# Side-chain replacements in a nanobody against an Omp19 domain protein

The target was an alkaline proteinase inhibitor/outer membrane lipoprotein Omp19 domain-containing protein from Maricaulaceae, possibly just one domain of it.

Target sequence: MVRISGMVSPVRADQITGTWHAGMCELTLSGDGLQGEAAVSGECPPGLDAVSGWVIEAEHRARLSLADQNGNELWAGIYTRTGLLSGIAAGSGALEFAR

The modelled site combined strand residues (A76–I78, S86–I88, A94, E96) with loops (R3–M7, S9, P10, H60–R63, R81). The binder was a 126-residue nanobody, numbered sequentially here rather than by an antibody scheme.

Starting nanobody: QVQLQESGGGLVQAGGSLRLSCAASGNIFIIKEMGWYRQAPGKERELVASIDRDGDTDYADSVKGRFTISRDNAKNTVYLQMNSLKPEDTAVYYCAALLDVRLLTFEDASNGLAYWGQGTQVTVSS

This is the structural model for those sequences.
Amino acid sequence: MVRISGMVSPVRADQITGTWHAGMCELTLSGDGLQGEAAVSGECPPGLDAVSGWVIEAEHRARLSLADQNGNELWAGIYTRTGLLSGIAAGSGALEFAR
Amino acid sequence: QVQLQESGGGLVQAGGSLRLSCAASGNIFIIKEMGWYRQAPGKERELVASIDRDGDTDYADSVKGRFTISRDNAKNTVYLQMNSLKPEDTAVYYCAALLDVRLLTFEDASNGLAYWGQGTQVTVSS
């Protein structure tokens, strides 16, 4: 049964790794633990082409970030109970990835 | 920003009841959903119950039928009525508010996409 709520338990790497889409933008996350590698391909919103990694916030593990190689955040969001990465991109506003 | 203040925790005997309250203040218009999580020693924090802007609710299987979440919009307060309490319900209970990303700027999101209260201890004795 699919639940409607967006509230989630702490995020784990095994929940978010794999391939995600936002329209023609493809996001691939890999790794384990609280940080790993990220890559984008296709037609992505401006600024996301520099994405190289992901980080799960350590204290509560409720926040996922995508960053460039220097650690600058390019997108921040959550993993929802409906199976989405729902967040906000720097320079592009709301941006949601689905499987 | 959003602040959350929990109250109502305490010590209760098994079979008893408690009502937790969580008052939200600050920029409450950006809140999409509020809920209660709990964390027992040595365990991961788990969602207990949530209520969204439209009043739709969700519950963990372990509390269905015993706990009820509700909201008083005039007071911007969410309640968790906990009945038929069991020792395994013993935990720190946290109020959380999930923000609506469609209403946030990136600067807002960098400060956080969810706000958490400081927690209130619920202890259920045999």
């Amino acid at each position: 049964m699919v639940r409607i709520s967006g509230m989630v338990s702490p995020v784990r790497a095994d929940q978010i790794t794999g391939t995600w889409h936002a329209g023609m933008c493809e996001l691939t996350l890999s790794g384990d633990g609280l940080q790993g590698e990220a890559a984008v391909s296709g037609e992505c919103p401006p600024g996301l082409d520099a994405v190289s990694g992901w980080v799960i916030e350590a204290e509560h593990r409720a926040r996922l970030s995508l960053a460039d190689q220097n650690g600058n955040e390019l997108w921040a969001g959550i993993y929802t109970r409906t199976g989405l990465l729902s967040g906000i991109a720097a320079g592009s506003g709301a941006l949601e990835f689905a499987r | 920003q959003v602040q959350l203040q929990e109250s109502g925790g305490g010590l209760v005997q098994a079979g008893g009841s408690l009502r937790l309250s969580c008052a939200a203040s600050g920029n409450i218009f950006i809140i999409k959903e509020m809920g209660w999580y709990r964390q027992a020693p040595g365990k991961e924090r788990e969602l207990v119950a949530s209520i969204d802007r439209d009043g739709d609710t969700d519950y963990a299987d372990s509390v269905k039928g015993r706990f009820t979440i509700s909201r008083d919009n005039a007071k911007n307060t969410v309640y968790l009525q906990m009945n038929s309490l069991k020792p395994e319900d013993t935990a720190v209970y946290y109020c959380a508010a999930l923000l609506d990303v469609r209403l946030l700027t990136f600067e807002d999101a960098s400060n956080g996409l969810a706000y958490w209260g400081q927690g209130t201890q619920v202890t259920v004795s045999s």

Every structure and binding verdict below came from computation, and none from experiment. Each candidate was built on the incumbent, the best design so far, and compared with it. Replacements always refer to the nanobody.

## The nanobody's three CDR loops

The first candidate was S50->Q/A109->D, in CDR2 and CDR3. The starting design had no reliable placement on the target, so its residues had no assignable partners. The pair likely disfavored complex formation. The variant's placement was also uncertain, so nothing could be pinned on the longer amide or the added charge.

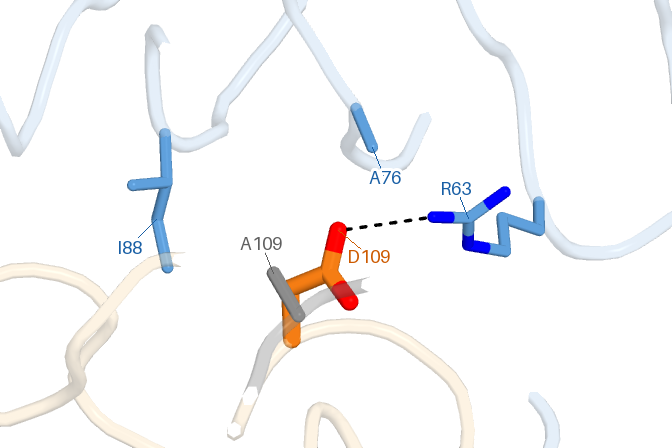
A109->D near target R63, A76 and I88, with the old side chain in gray, the new one in orange and target residues in blue. Here and below, any dashes link polar atoms that lie close in one sampled model; the discussion ignores those that don't recur across predictions.

Next came L113->Y, exchanging a CDR3 leucine with no known partners for a phenol ring. This variant's affinity was estimated to be lower than the incumbent's. With no dependable pose, poor accommodation of the ring was only a guess.

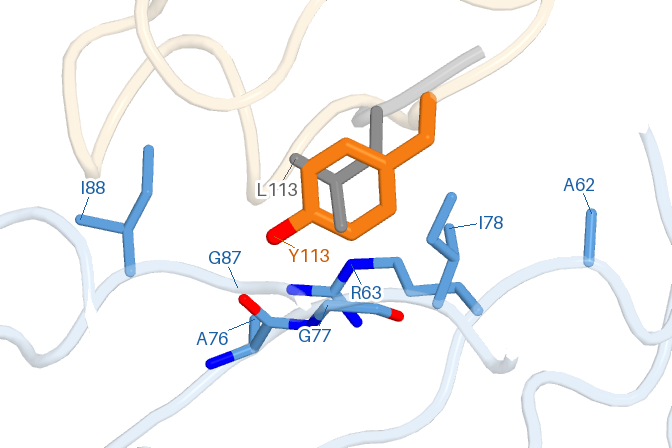
L113->Y with target residues including A76, G77, I78 and I88.

G35->Q added a side chain at the end of CDR1, again with no earlier contacts to go on. Had it been adopted, the target would be expected to be held more weakly. Glutamine needs much more room than glycine, but the binding mode remained too uncertain to establish crowding.

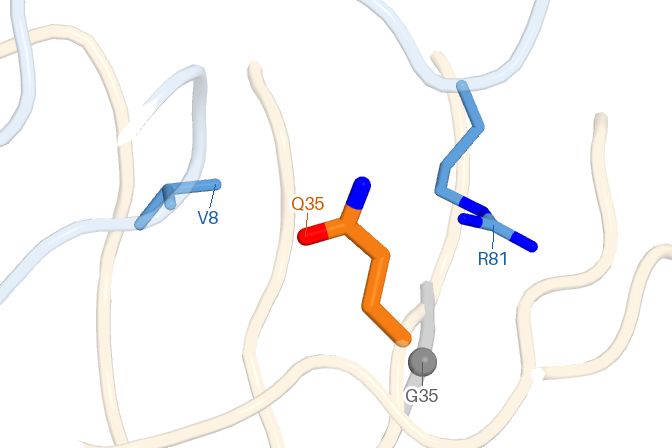
G35->Q near target V8 and R81, with the old binder overlaid on the new pose.

D56->F/L104->Y/L113->R removed a CDR2 acid and replaced two CDR3 leucines, all without established partners. Together these likely disfavored complex formation. No trustworthy interface emerged to separate the effects of the new rings and the altered charge.

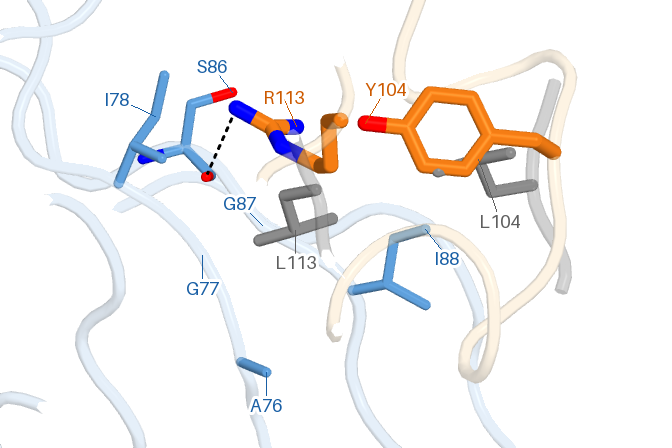
L113->R and L104->Y beside target A76–I78 and S86–I88.

L98->K/L104->I put a charge at one unplaced CDR3 leucine and shifted the branch point of another. Affinity was estimated to fall below the incumbent's. The complex stayed unresolved, and contacts offered no explanation.

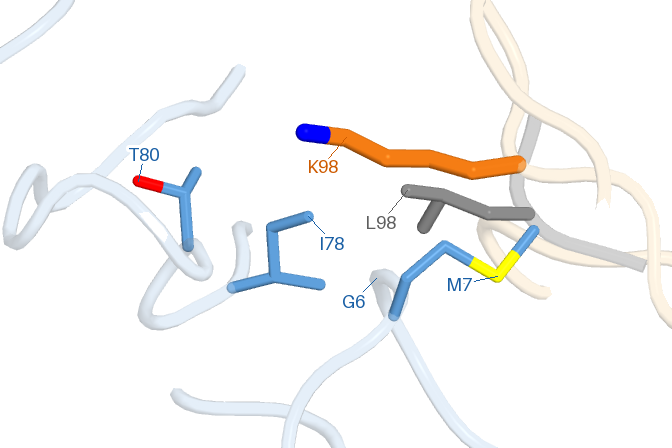
L98->K near target G6, M7, I78 and T80.

L98->R/S110->Y/L113->Y enlarged three CDR3 residues whose partners were still unknown. With this set, the predicted hold on the target was weaker. Extra bulk and charge produced no credible pose, and the starting design remained the incumbent.

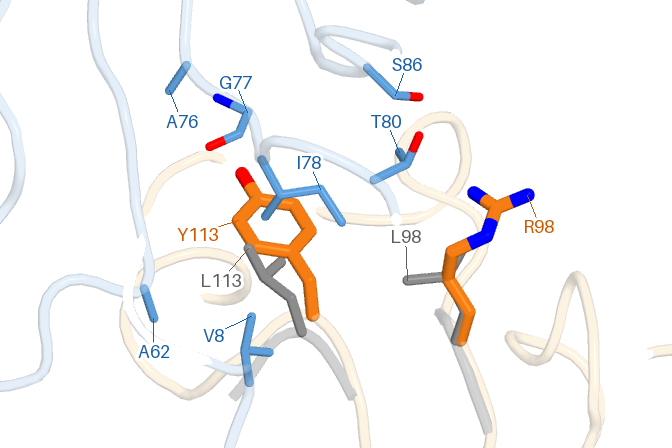
L113->Y and L98->R near target A76–I78, T80 and S86, with the old binder overlaid on the new pose.

D52->N turned a CDR2 acid, also without assignable contacts, into an amide of nearly the same shape. It likely favored complex formation by a large margin, and this candidate became the incumbent. The nanobody now had a pose whose contacts could be read, yet N52 itself made no lasting contact with the target. Removing the charge may have helped the loop's conformation or its electrostatic surroundings, but the contacts did not explain the gain.

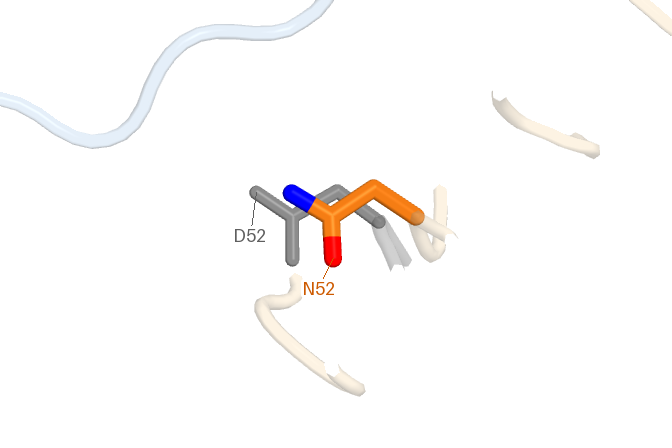
D52->N, with no target residue close enough to be drawn.

## CDR3 and the target's strands

A109->Q lengthened a CDR3 alanine that rested against target I88. The variant's affinity was estimated to be far below the incumbent's. Q109 kept I88, reached target A76 and hydrogen-bonded to target R63. Elsewhere, nanobody L47 met target M7 and the backbone of nanobody D56 bonded to target R3, while the backbone of nanobody S110 lost its bond to R63. The longer polar side chain may have nudged the binder into a poorer fit; added contacts were no guarantee of improvement.

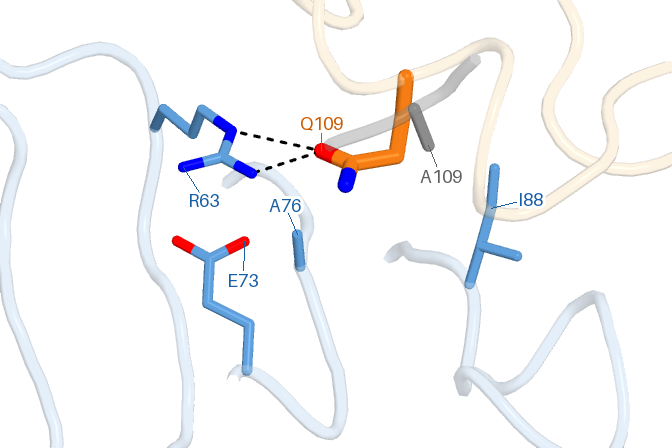
A109->Q among target R63, E73, A76 and I88.

In I28->T/N111->K/A114->G, CDR1's I28 and CDR3's N111 had no persistent target contacts, whereas A114 lay against target M7. Had the set been adopted, the predicted hold would have been much weaker. The pose became unreliable. Glycine gave up a methyl group at M7 and probably loosened the backbone, though the other replacements could also have contributed.

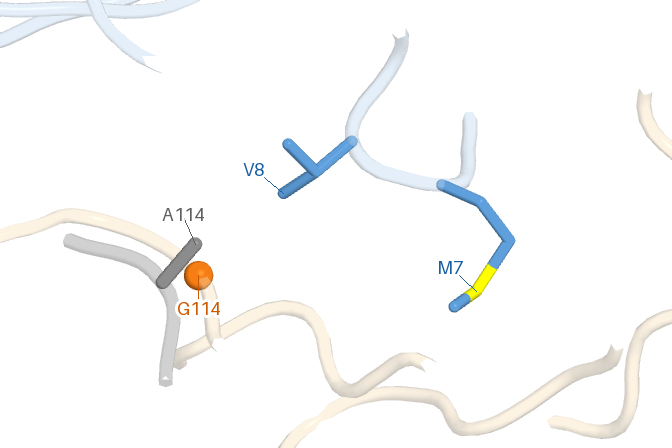
A114->G beside target M7 and V8.

A96->L/V101->G/F106->I lay entirely within CDR3. A96 only grazed target M7, V101 sat against G87 and I88, and F106 covered E73, L74, W75, I88, A89 and A90. The combination likely disfavored complex formation strongly, and no dependable pose remained. Crowding at 96, the loss of the valine side chain and the reshaping at 106 were all plausible causes.

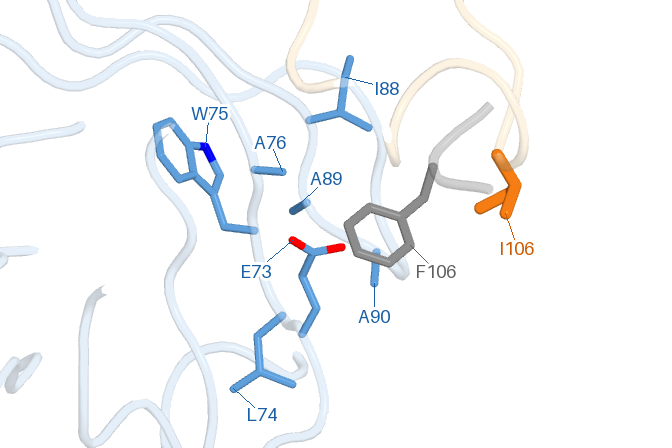
F106->I beside target E73–A76 and I88–A90.

## The N-terminal stretch and neighboring surfaces

E33->D/D58->S/L98->K touched all three CDRs. E33 hydrogen-bonded to target S5 and the backbone of G6, D58 contacted S5 and formed a salt bridge with R81, and L98 nestled against M7 and I78. Estimated affinity was far lower than the incumbent's, with no convincing placement. Each replacement had a possible cost: aspartate has less reach than glutamate, serine cannot form a salt bridge, and lysine brings a charge to a greasy patch.

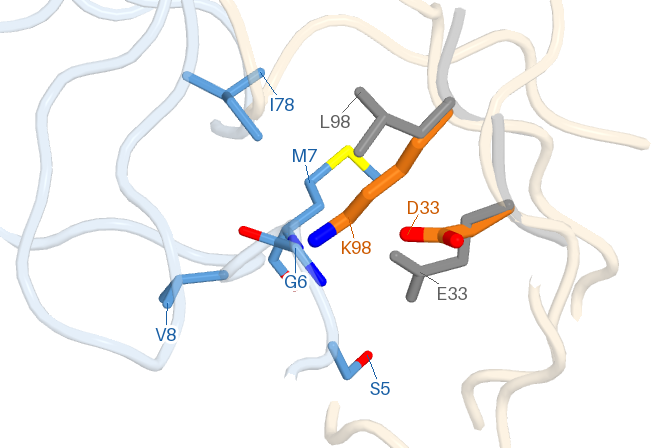
E33->D and L98->K near target S5–V8 and I78, with the variant overlaid on the earlier design's pose.

F106->T on its own replaced the ring lying across target E73–W75 and I88–A90. With threonine there, the target was predicted to be held far more weakly, and the pose could no longer be trusted. A hydroxyl may have suited this largely nonpolar patch poorly, although this candidate could not separate polarity from size.

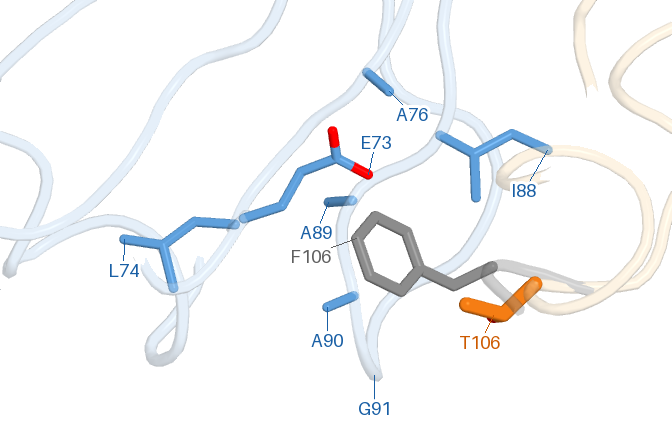
F106->T near target E73, L74, A76 and I88–G91.

L98->Y, also alone, changed the leucine against target M7 and I78. It likely disfavored complex formation by a wide margin, leaving no reliable interface. Tyrosine's shape may have fitted badly, or its hydroxyl may have lacked a partner between these hydrophobic side chains.

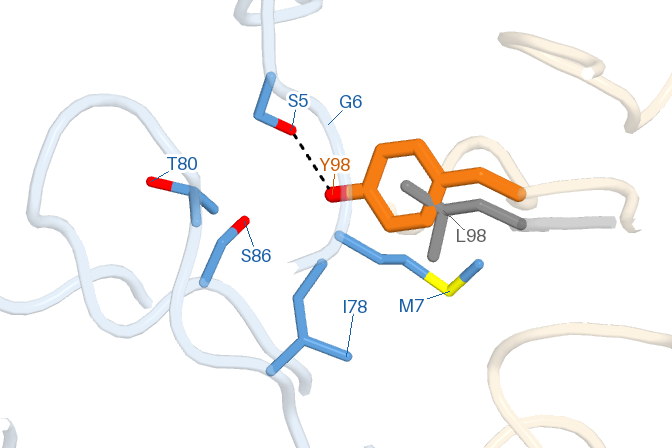
L98->Y near target S5–M7, I78, T80 and S86.

S110->P replaced a CDR3 serine that hydrogen-bonded to target E73 and, through its backbone, to R63. Affinity was estimated to be much lower than the incumbent's, and the placement became uncertain. Proline removes the hydroxyl and restricts the backbone, so it may have both cost a polar contact and distorted the loop.

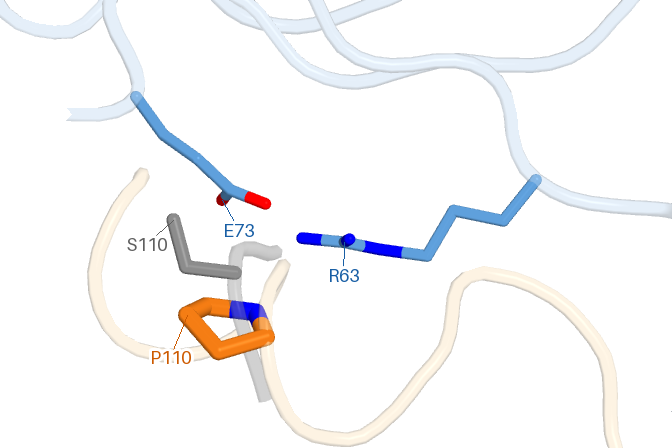
S110->P beside target R63 and E73.

S50->V/R102->K/F106->V combined one CDR2 replacement with two in CDR3. S50 hydrogen-bonded to target S5, R102 had no regular partner, and F106 spanned the E73–W75 and I88–A90 patch. With this set adopted, the target was predicted to be held more tightly, so it became the incumbent.

V50 now leaned on target I4, K102 brushed A94, and V106 retained only A90. Nanobody E33 and N52 also reached I4, and E33 gained a hydrogen bond to the S5 backbone, while nanobody S110 lost its backbone bond to R63. Closer packing around I4 may have outweighed the losses, though no replacement was isolated. The ring at 106 was dispensable in this context. Since valine and threonine are similar in size, polarity became the more plausible explanation for the earlier threonine result.

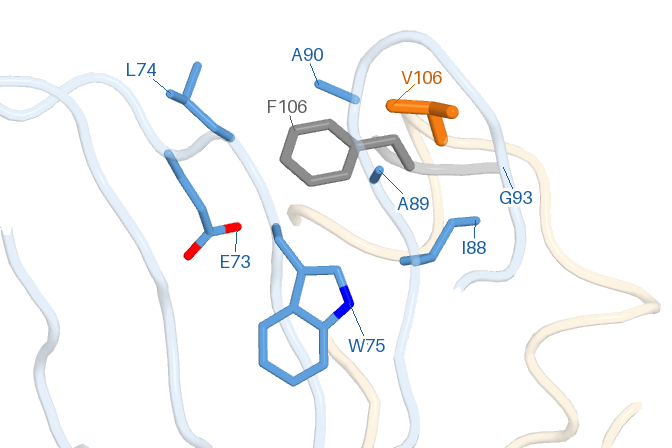
F106->V near target E73–W75, I88–A90 and G93.

L98->W/L113->I changed the CDR3 leucines that lay against target M7 and I78, and against A76 and G77, respectively. The pair likely favored complex formation and was carried forward as the incumbent. W98 kept M7 and I78 and extended to G6, I113 kept the leucine's partners, and nanobody V101 reached target A94. The indole may have covered more of the hydrophobic surface without presenting tyrosine's hydroxyl. Neither replacement was tried alone, so the credit stayed shared.

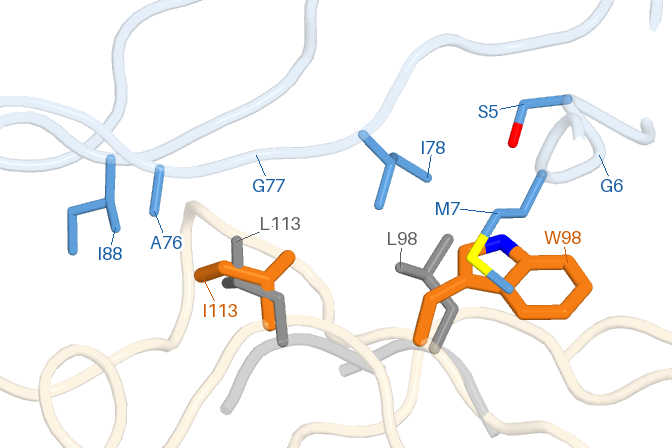
L113->I and L98->W near target S5–M7, A76–I78 and I88.

E33->Q/D56->R/W98->V again involved every CDR. E33 lay against target I4 and S5, hydrogen-bonding to S5 and the backbones of S5 and G6. D56 contacted R3 and I4 and formed a salt bridge with R3, while W98 covered G6, M7 and I78. The variant's affinity was estimated to be far lower than the incumbent's, and it had no dependable pose. Arginine at 56 could have repelled target R3, glutamine could have weakened the backbone bonds, and valine offered much less surface. Their individual costs were unresolved.

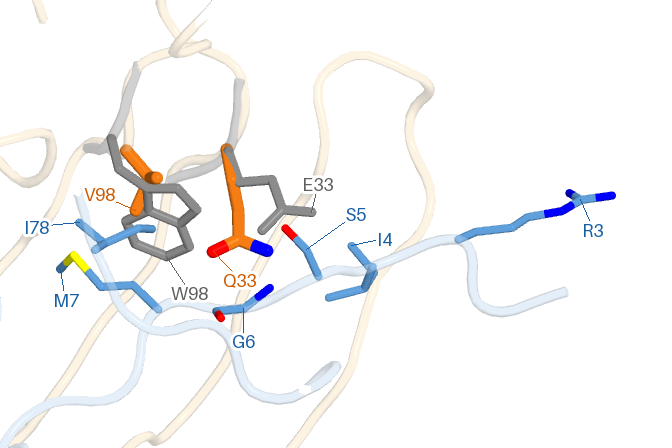
E33->Q and W98->V near target R3–M7 and I78, with the variant overlaid on the earlier design's pose.

## The whole interface

The best design carried S50->V/D52->N/L98->W/R102->K/F106->V/L113->I. Its predicted binding was far better than the starting design's, and its interface was modelled with confidence.

Best sequence: QVQLQESGGGLVQAGGSLRLSCAASGNIFIIKEMGWYRQAPGKERELVAVINRDGDTDYADSVKGRFTISRDNAKNTVYLQMNSLKPEDTAVYYCAAWLDVKLLTVEDASNGIAYWGQGTQVTVSS

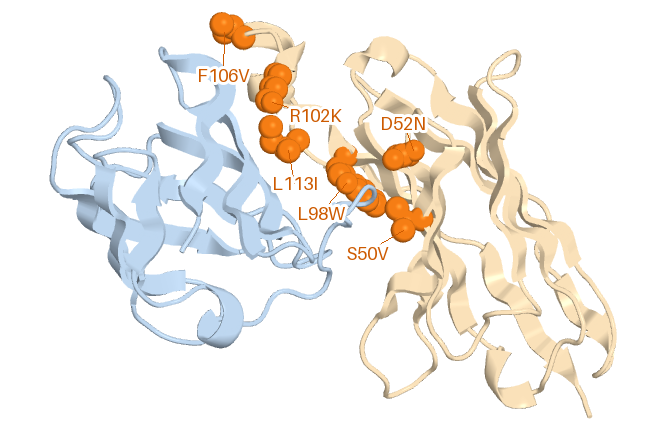
The whole final complex, with the target pale blue, the binder pale orange and side chains that differ from the start as orange spheres.

The predictions favored a binder that gripped the target's N-terminal stretch with both polar and hydrophobic groups. Nanobody E33 bonded to S5 and the S5–G6 backbone, V50 supplied a small nonpolar surface for I4, and a neutral N52 contacted I4 and bonded to the R3 backbone. Acids at nanobody 56 and 58 paired with target R3 and R81.

Target M7 was surrounded by nanobody W98, A114 and framework Y37 and W116, with W98 also reaching I78. Other framework residues extended the interface: E44 paired with target R61, R45 bonded to H60, and L47 lay against R81. Along the strands, the models favored aliphatic CDR3 side chains, with V101 on target G87 and A94, L104 and A109 on I88, and I113 on A76 and G77.

The clearest things to avoid, each predicted to be unfavorable on its own, were glutamine at nanobody 35 or 109, tyrosine at 98 or 113, threonine at 106 and proline at 110. More tentatively, because these came only in combinations, the predictions argued against a positive charge or a small residue at 98, and against altering the acids at 33, 56 and 58.